A surface that combines exposed strands with a cluster of arginines poses a mixed chemical problem: a binder must satisfy backbone hydrogen bonds, cover scattered nonpolar side chains and accommodate positive charge. The archaeal UPF0235 protein EYG25_03725 presented such a site.

Target sequence: MAGAALQAIEGGTLLTLRVAPGASRDALGEFNEWRGALAVRVSTPASSGRANRALLKLLERELRLEPGSAELLCGHRSRSKQVRLPLPYDEATNRLAEALR

Starting 87-residue minibinder: MPNRKHVTLQEKKNPNGEITYKLQYAEGVKVLHTVIVTVPKSASVLETYKKLAEAIEKVKDPEVKLRYMKFIAQQEIDSLEFELDNQ

Here is the predicted structure of the unmutated complex.
Amino acid sequence: MAGAALQAIEGGTLLTLRVAPGASRDALGEFNEWRGALAVRVSTPASSGRANRALLKLLERELRLEPGSAELLCGHRSRSKQVRLPLPYDEATNRLAEALR
Amino acid sequence: MPNRKHVTLQEKKNPNGEITYKLQYAEGVKVLHTVIVTVPKSASVLETYKKLAEAIEKVKDPEVKLRYMKFIAQQEIDSLEFELDNQ
């Protein structure tokens, strides 16, 4: 269940991510129940600004969010990141489940 | 669970170049505790997480303190791993 990586917060829904570098393409991965995080594979080298923008764009596309509406809250220079999604918890859960099908 | 207890960390770069970290313990949208730490732009990962640990040591509620310690320990590891990725 995707719920371990998602949490209702002020202003939307928190998504906890674990980012793995070195992939050939950006892609959402699987939930890591141990970490309470969604794995995400990225191809962009780990320079903080460009890689983070690519990650947010991937999320916005996969979850059908308004461009620019996802916000990186922490982990700008970390494999572990927290992102605010501009969706209520239930909608974020539904869209994430659809994206991971 | 939309209303579970959780920790968030928000990083913001101040106009003067310093970075402010806001660590919060909340239940759903209800914020129960907040720690705020500011570090120079030049602070290393180790220096940053040392300041966070020092602030966390002052937390009186043992549950909140433990939750912060667990979150920050993992976040520090993941930040150090990120640095190794970028060597």
């Amino acid at each position: 269940m995707a719920g371990a990586a998602l949490q209702a917060i002020e202003g939307g829904t928190l998504l906890t991510l674990r980012v793995a570098p070195g992939a050939s393409r950006d892609a959402l991965g699987e939930f890591n129940e141990w970490r309470g995080a969604l794995a995400v594979r990225v191809s962009t080298p780990a320079s903080s600004g460009r890689a983070n923008r690519a990650l947010l764009k991937l999320l916005e596309r996969e979850l059908r969010l308004e461009p620019g509406s996802a916000e990186l809250l922490c982990g700008h220079r970390s494999r572990s990141k927290q992102v605010r999604l501009p969706l209520p918890y239930d909608e974020a859960t539904n869209r994430l489940a659809e994206a991971l099908r | 669970m939309p209303n579970r207890k959780h920790v968030t960390l928000q990083e913001k770069k101040n106009p003067n170049g310093e970075i402010t970290y806001k660590l919060q313990y909340a239940e759903g949208v209800k914020v129960l505790h907040t720690v705020i730490v500011t570090v120079p732009k030049s602070a290393s990962v180790l220096e940053t997480y040392k300041k966070l640990a020092e602030a966390i040591e002052k937390v009186k509620d043992p549950e909140v303190k433990l939750r912060y310690m667990k979150f920050i320990a993992q976040q520090e590891i993941d930040s150090l791993e990120f640095e190794l990725d970028n060597q």

The binder laid its first strand along target L73, C74 and Q82, and its second helix against target R18 and R77 to S80. All structures and effects on binding were computed by a predictive model, not measured. Each trial introduced mutations into the incumbent, the best binder so far.

## Trial 1

R4K+L9N+F82L altered binder R4, which hydrogen-bonded to target G3, L6 and Q7; L9, on target C74 and Q82; and F82, against target A46, R77 and S78. The set was predicted to match the incumbent and was not adopted. K4 lost the hydrogen bonds, but N9 kept the backbone bond to target Q82 and L82 still met target R77 and S78, suggesting tolerant positions.

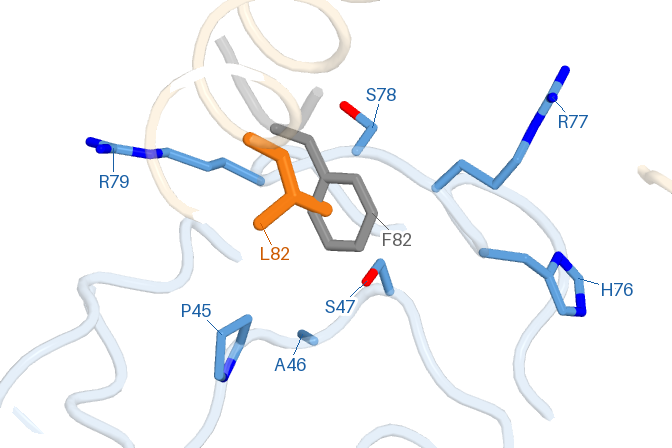
F82L near target A46, R77 and S78, with the old side chain gray, the new one orange and target residues blue. Each close-up shows one of several predicted models, with close polar atoms joined by dashes; a bond that most other predictions lack is treated as absent in the text.

## Trial 2

M1R+H6Q+N86Y changed M1, backbone-bonded to target Y89; H6, on target Q7 and I9; and N86, grazing target A46 and S47. One would expect this variant to bind more weakly than the incumbent. Y86 gained packing, but losing the bond to target Y89 and the contact with I9 may have outweighed it.

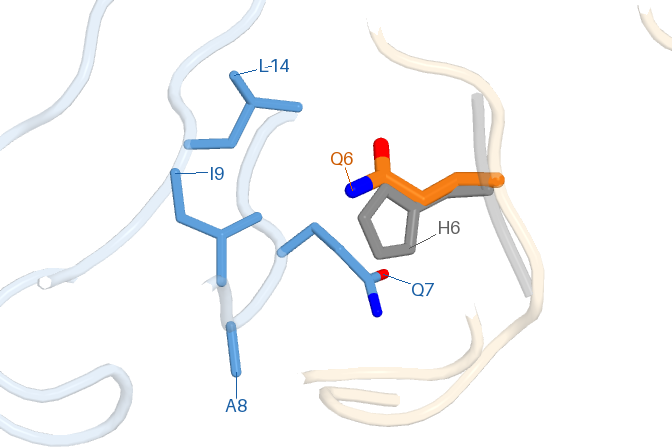
H6Q near target Q7 and I9.

## Trial 3

P2M+V7Q+F82W replaced P2, on target Q7 and Y89; V7, backbone-bonded to target Q82; and the helical F82. When these were introduced, predicted binding was essentially unchanged, and the incumbent stayed. W82 additionally reached target P21, A51, R79 and K81, perhaps offset by binder Q75 losing its hydrogen bonds.

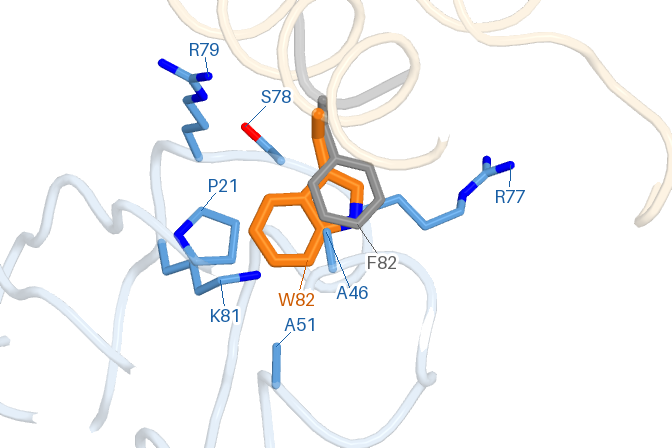
F82W near target P21, A51, R79 and K81.

## Trial 4

P2T+T8E+E11W changed P2 again; T8, on target L14; and the strand residue E11, which paired backbones with target L73 and hydrogen-bonded to G75 and H76. The combination was a large predicted loss for binding. No reliable complex emerged, so contacts could not identify the cause.

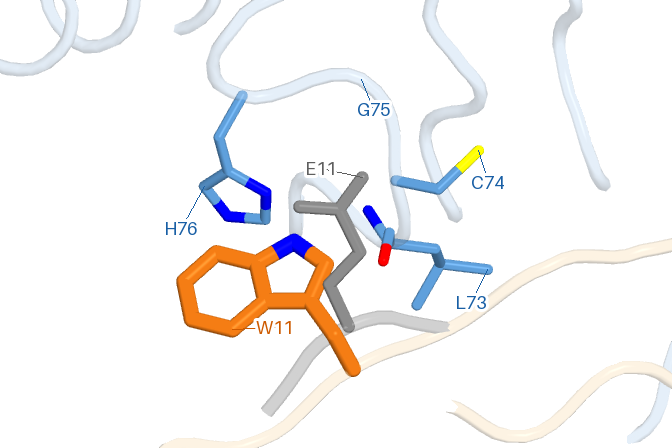
E11W, laid onto the earlier design's pose, near target L73 to H76.

## Trial 5

M1K+N3I+V7H replaced M1 and V7, backbone-bonded to target Y89 and Q82 respectively, and N3, which brushed target Q7. The set underperformed the incumbent in predicted binding. The bond to target Y89 vanished, and the distant binder residues F71 and Q75 lost contacts, possibly reflecting a shifted helix.

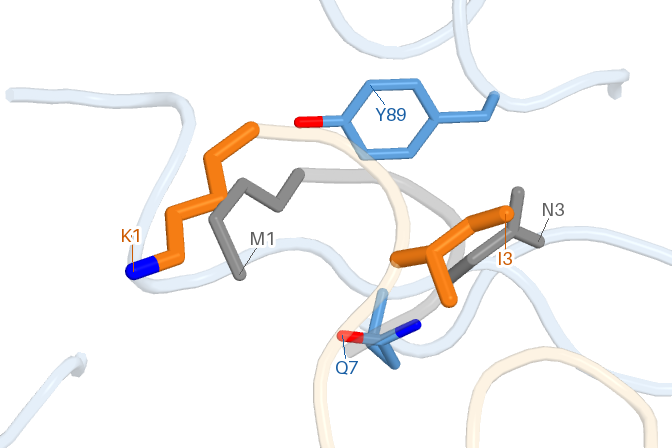
M1K+N3I near target Q7 and Y89.

## Trial 6

R4E+L9H+E11A altered the loop contact with target Q7 and strand contacts with target L73 to H76 and Q82. One would expect far weaker binding from this variant. It could not be placed with confidence; as in trial 4, removing binder E11 was a possible cause.

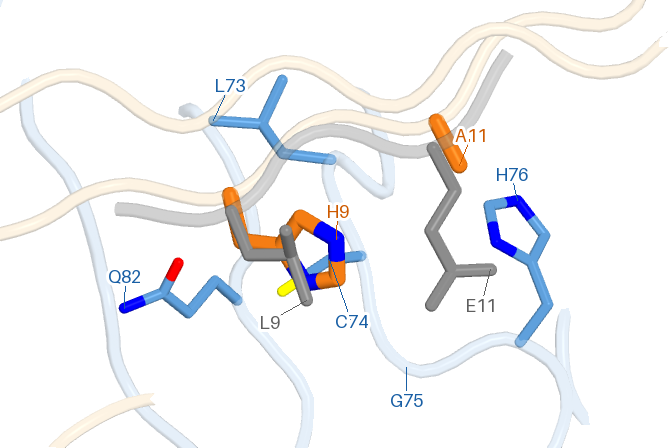
L9H+E11A near target C74, H76 and Q82.

## Trial 7

Q10E+D78E+N86I changed Q10, on target L73; the peripheral N86; and the helical D78, salt-bridged to target R18 and hydrogen-bonded to R79 and S80. With these introduced, modelled binding remained about the same, and the incumbent stood. E78 gave up those hydrogen bonds but bridged target R18 and R35, so retaining the charge may have compensated.

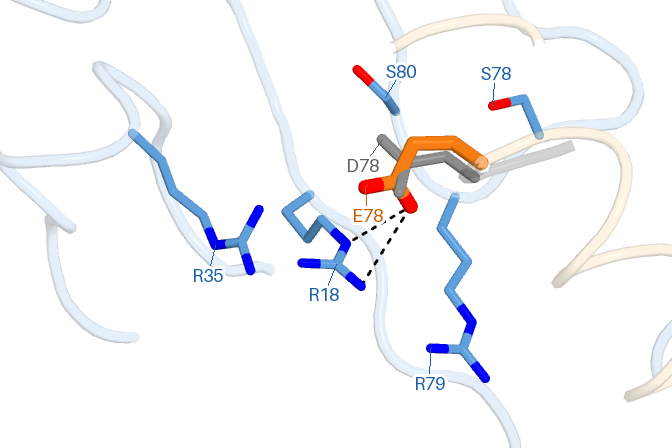
D78E near target R18, R35 and S80.

## Trial 8

L9I+E11I+D85I replaced L9 and E11, both on target C74, and D85, salt-bridged to target R79. This was a large loss for computed binding. The pose was unresolved, although isoleucine could not have reproduced either carboxylate's polar interactions.

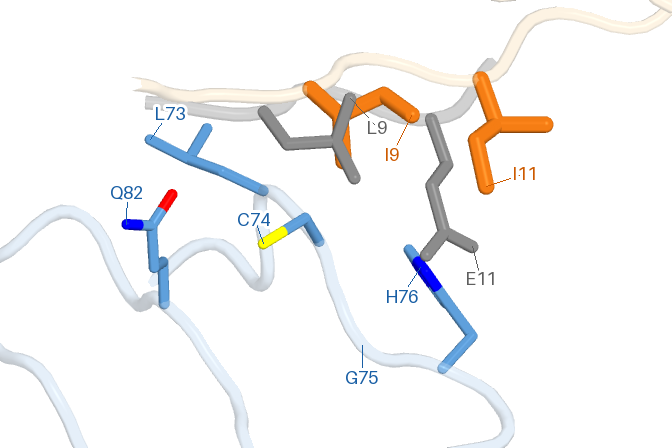
L9I+E11I near target C74, H76 and Q82.

## Trial 9

T8Y+Q74R+N86D changed T8, on target L14, and the helical Q74 and N86, which skimmed target R35 and S47 respectively. The set outperformed the incumbent in predicted binding and replaced it. Y8 covered target I9 as well as L14, while R74 sat near the like-charged target R35 and D86 made little contact. Aromatic packing was the likeliest explanation, though it was not isolated.

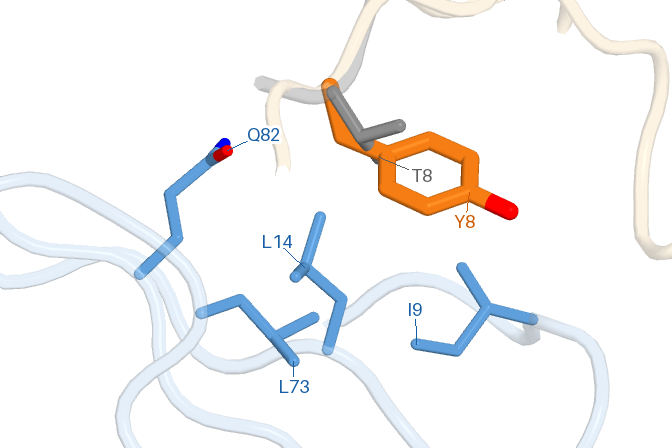
T8Y near target I9 and L14.

## Trial 10

L9I+V29P+E81R altered L9, on target C74 and Q82; the loop residue V29, on target A8 and I9; and the helical E81, salt-bridged to target R18 and R79. One would expect this variant to bind far more weakly. Binder I9 lost the backbone bond to target Q82, and R81 faced target R79, probably exchanging attraction for repulsion.

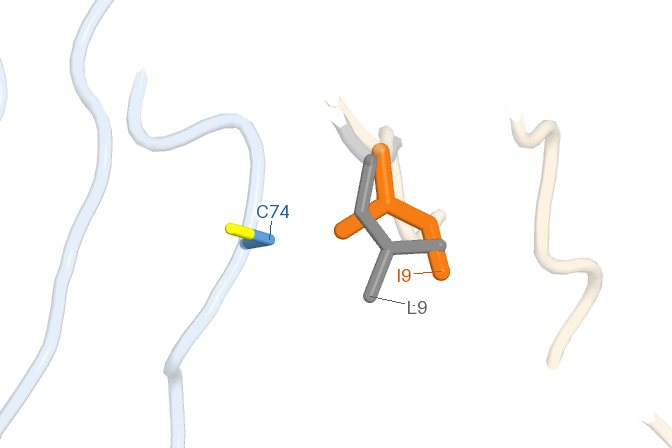
L9I near target C74.

## Trial 11

M1E+R4E+Q10E acidified residues touching target Y89, Q7 and L73 respectively. Their introduction left predicted binding essentially unchanged, and they were not kept. E4 disengaged and E10 approached the like-charged target E71, but contacts with target Y89 and L73 survived, which apparently sufficed.

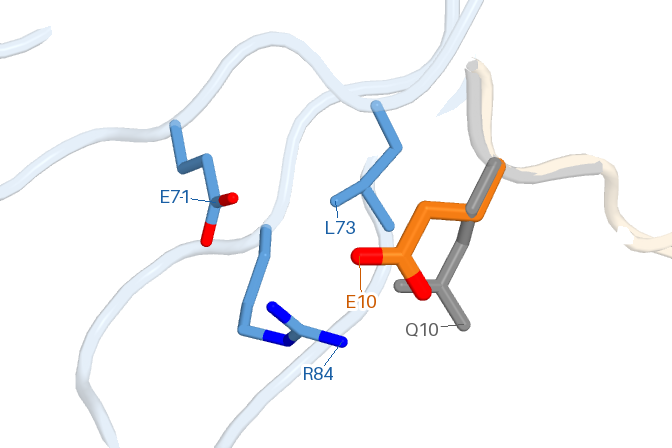
Q10E near target E71, L73 and R84.

## Trial 12

P2K+L9M+R74F replaced P2, on target Q7 and Y89; L9, on target C74 and Q82; and R74, beside target R35. The combination was a predicted gain for binding and became the incumbent. K2 retained only packing on target Y89, M9 preserved the strand contacts, and F74 lay against target W34 and R35. Trading repulsion for aromatic packing plausibly helped, but the mutations were not separated.

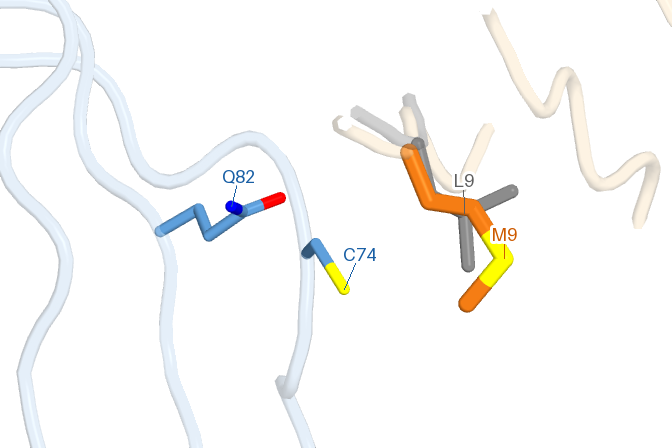
L9M near target C74 and Q82.

## Trial 13

R4E+F71M+F82K changed R4, now hydrogen-bonded to target A4, L6 and Q7; F71, on target Q82; and F82, on target A46, R77 and S78. The set matched the incumbent in modelled binding and was not adopted. E4 lost its bonds, but M71 and K82 kept most of the packing, with lysine's aliphatic stem perhaps standing in for the ring.

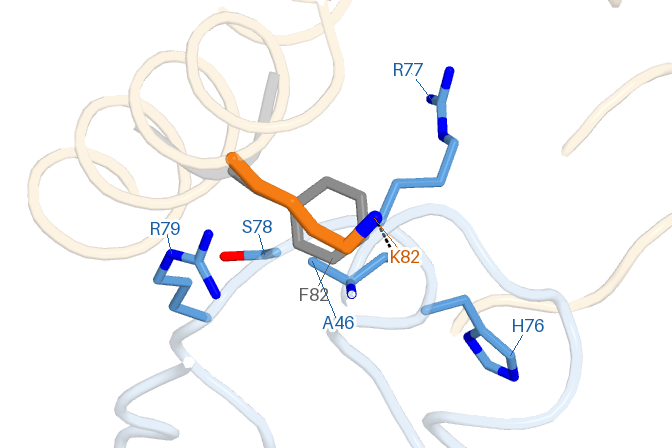
F82K near target A46, R77 and S78.

## Trial 14

R4N+F74L+D78L altered R4 again; F74, on target W34 and R35; and D78, now bridging target R18 and R35. Weaker binding would be expected of this variant. N4 and L74 largely disengaged, and L78 kept its backbone bond without the salt bridges. Since losing binder R4 had been tolerated, the helix mutations were the likelier cause.

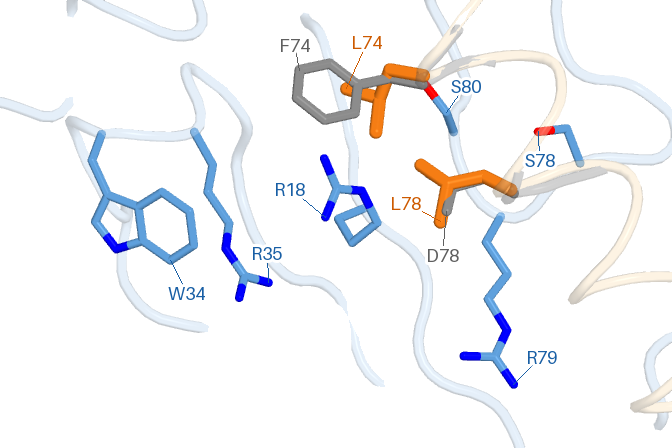
F74L+D78L near target R18, W34 and R35.

## Trial 15

K2Y+R4V+F82N replaced residues resting on target Y89, Q7 and R77 respectively. When these entered the incumbent, predicted binding weakened. Y2 and V4 made little contact, whereas N82 hydrogen-bonded to the target R77 backbone. A loosened N-terminal loop may have contributed.

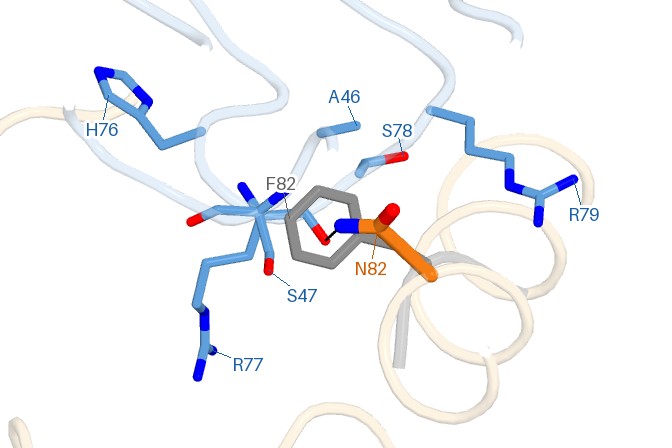
F82N near target A46, S47 and R77.

## Trial 16

E11H+Q75M+E81K changed E11, bonded to target L73, G75 and H76; Q75, bonded to target S78 and S80; and E81, bridging target R18 and R79. This was a large predicted loss. H11 lost the bond to target G75, M75 offered only packing, and K81 approached target R18 and R35, again suggesting repulsion.

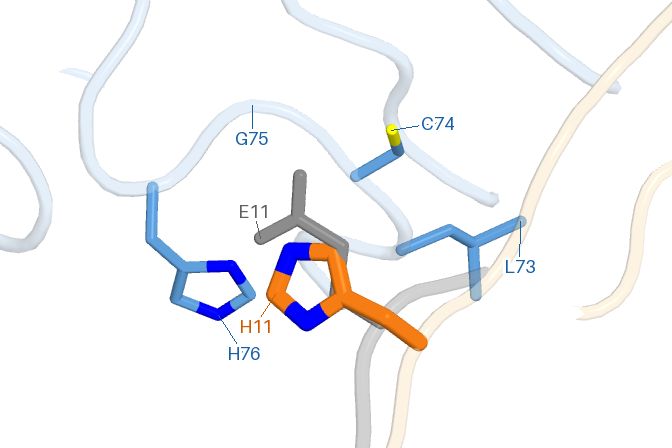
E11H near target L73 to H76.

## Trial 17

M9K+E81M+F82L altered M9, on target C74; E81, on target R18 and R79; and F82, on target A46, R77 and S78. The set fell far below the incumbent in predicted binding. K9 kept its contacts, but M81 had no stable partner and L82 touched only target R79. Losing the carboxylate therefore appeared costly even without charge reversal.

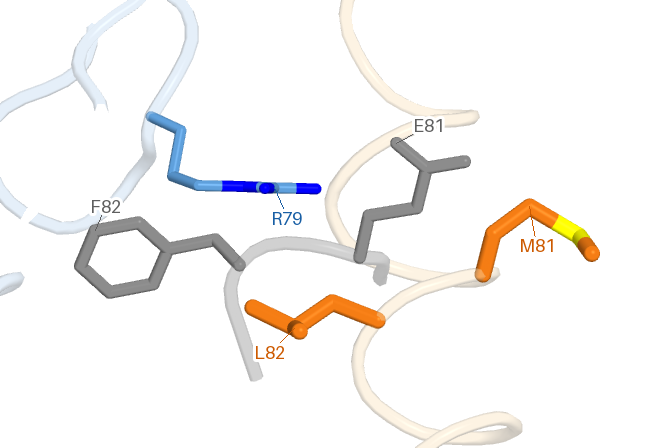
E81M+F82L near target R79, with the old binder laid onto the new pose.

## Trial 18

G28I+F71Q+F82W replaced the loop residue G28, grazing target A8; F71, on target Q82; and F82 again. One would expect much weaker binding than with the incumbent. No dependable pose explained this, although the earlier tolerance of F82W pointed toward the other mutations.

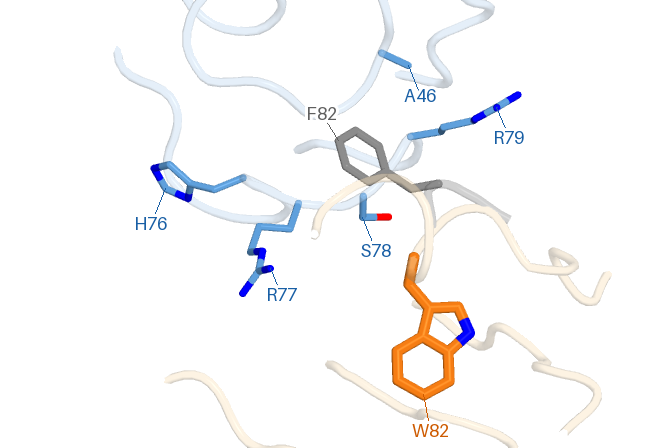
F82W near target A46, R77 and S78.

## Trial 19

Q10R+E11N+D85P changed Q10, on target L73; E11, along target L73 to H76; and D85, on target P21 and R79. With these introduced, computed binding weakened greatly. R10 bridged target E71 but neared target R84, N11 kept only its backbone pairing, and P85 disengaged. Both the lost carboxylates and proline's disruption of the helix could have contributed.

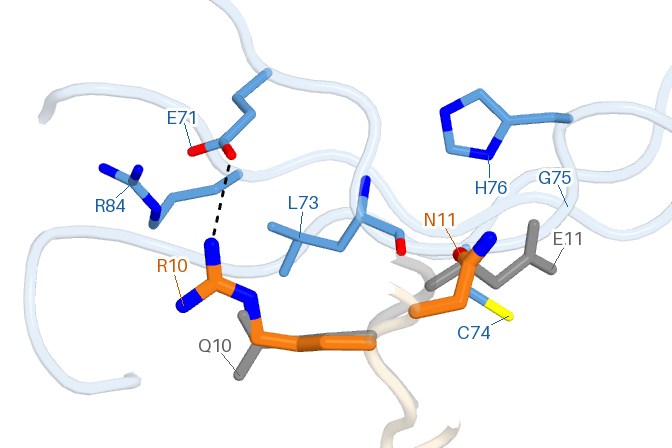
Q10R+E11N near target E71, L73, H76 and R84.

## What the predictions favored

The best design came from trial 12. It carried P2K+T8Y+L9M+Q74F+N86D and was predicted to bind far better than the start, with a confidently modelled interface.

Final sequence: MKNRKHVYMQEKKNPNGEITYKLQYAEGVKVLHTVIVTVPKSASVLETYKKLAEAIEKVKDPEVKLRYMKFIAFQEIDSLEFELDDQ

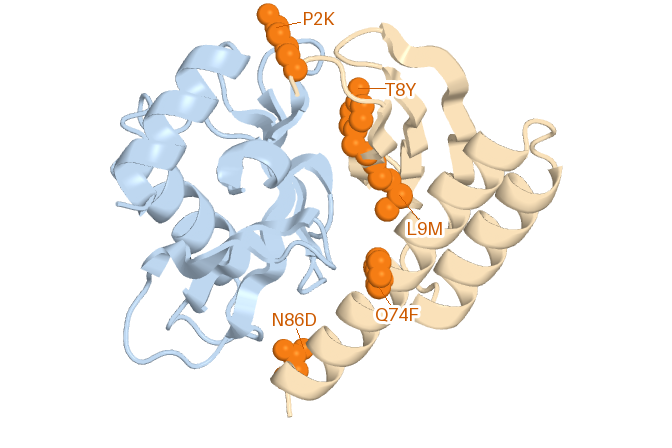
The final complex, with the target pale blue, the binder pale orange and side chains differing from the start as orange spheres.

The predictions favored an acidic binder helix facing target R18, R35 and R79, with aspartate or glutamate at 78, glutamate at 81 and, less certainly, aspartate at 85. On the binder strand, they favored a backbone bond from position 9 to target Q82, and glutamate at 11 against target L73 to H76. Aromatic residues at binder 8 and 74 accompanied the gains, covering target I9 and L14, and target W34 and R35, respectively. Binder positions 4 and 82 accepted varied side chains in some combinations.

The predictions argued most strongly against replacing binder E11 or E81, since every variant lacking either fared far worse. They also disfavored positive charge facing target R18, R35 and R79, and an uncharged side chain at binder 78. Because mutations always came in groups, each of these assignments remained an inference.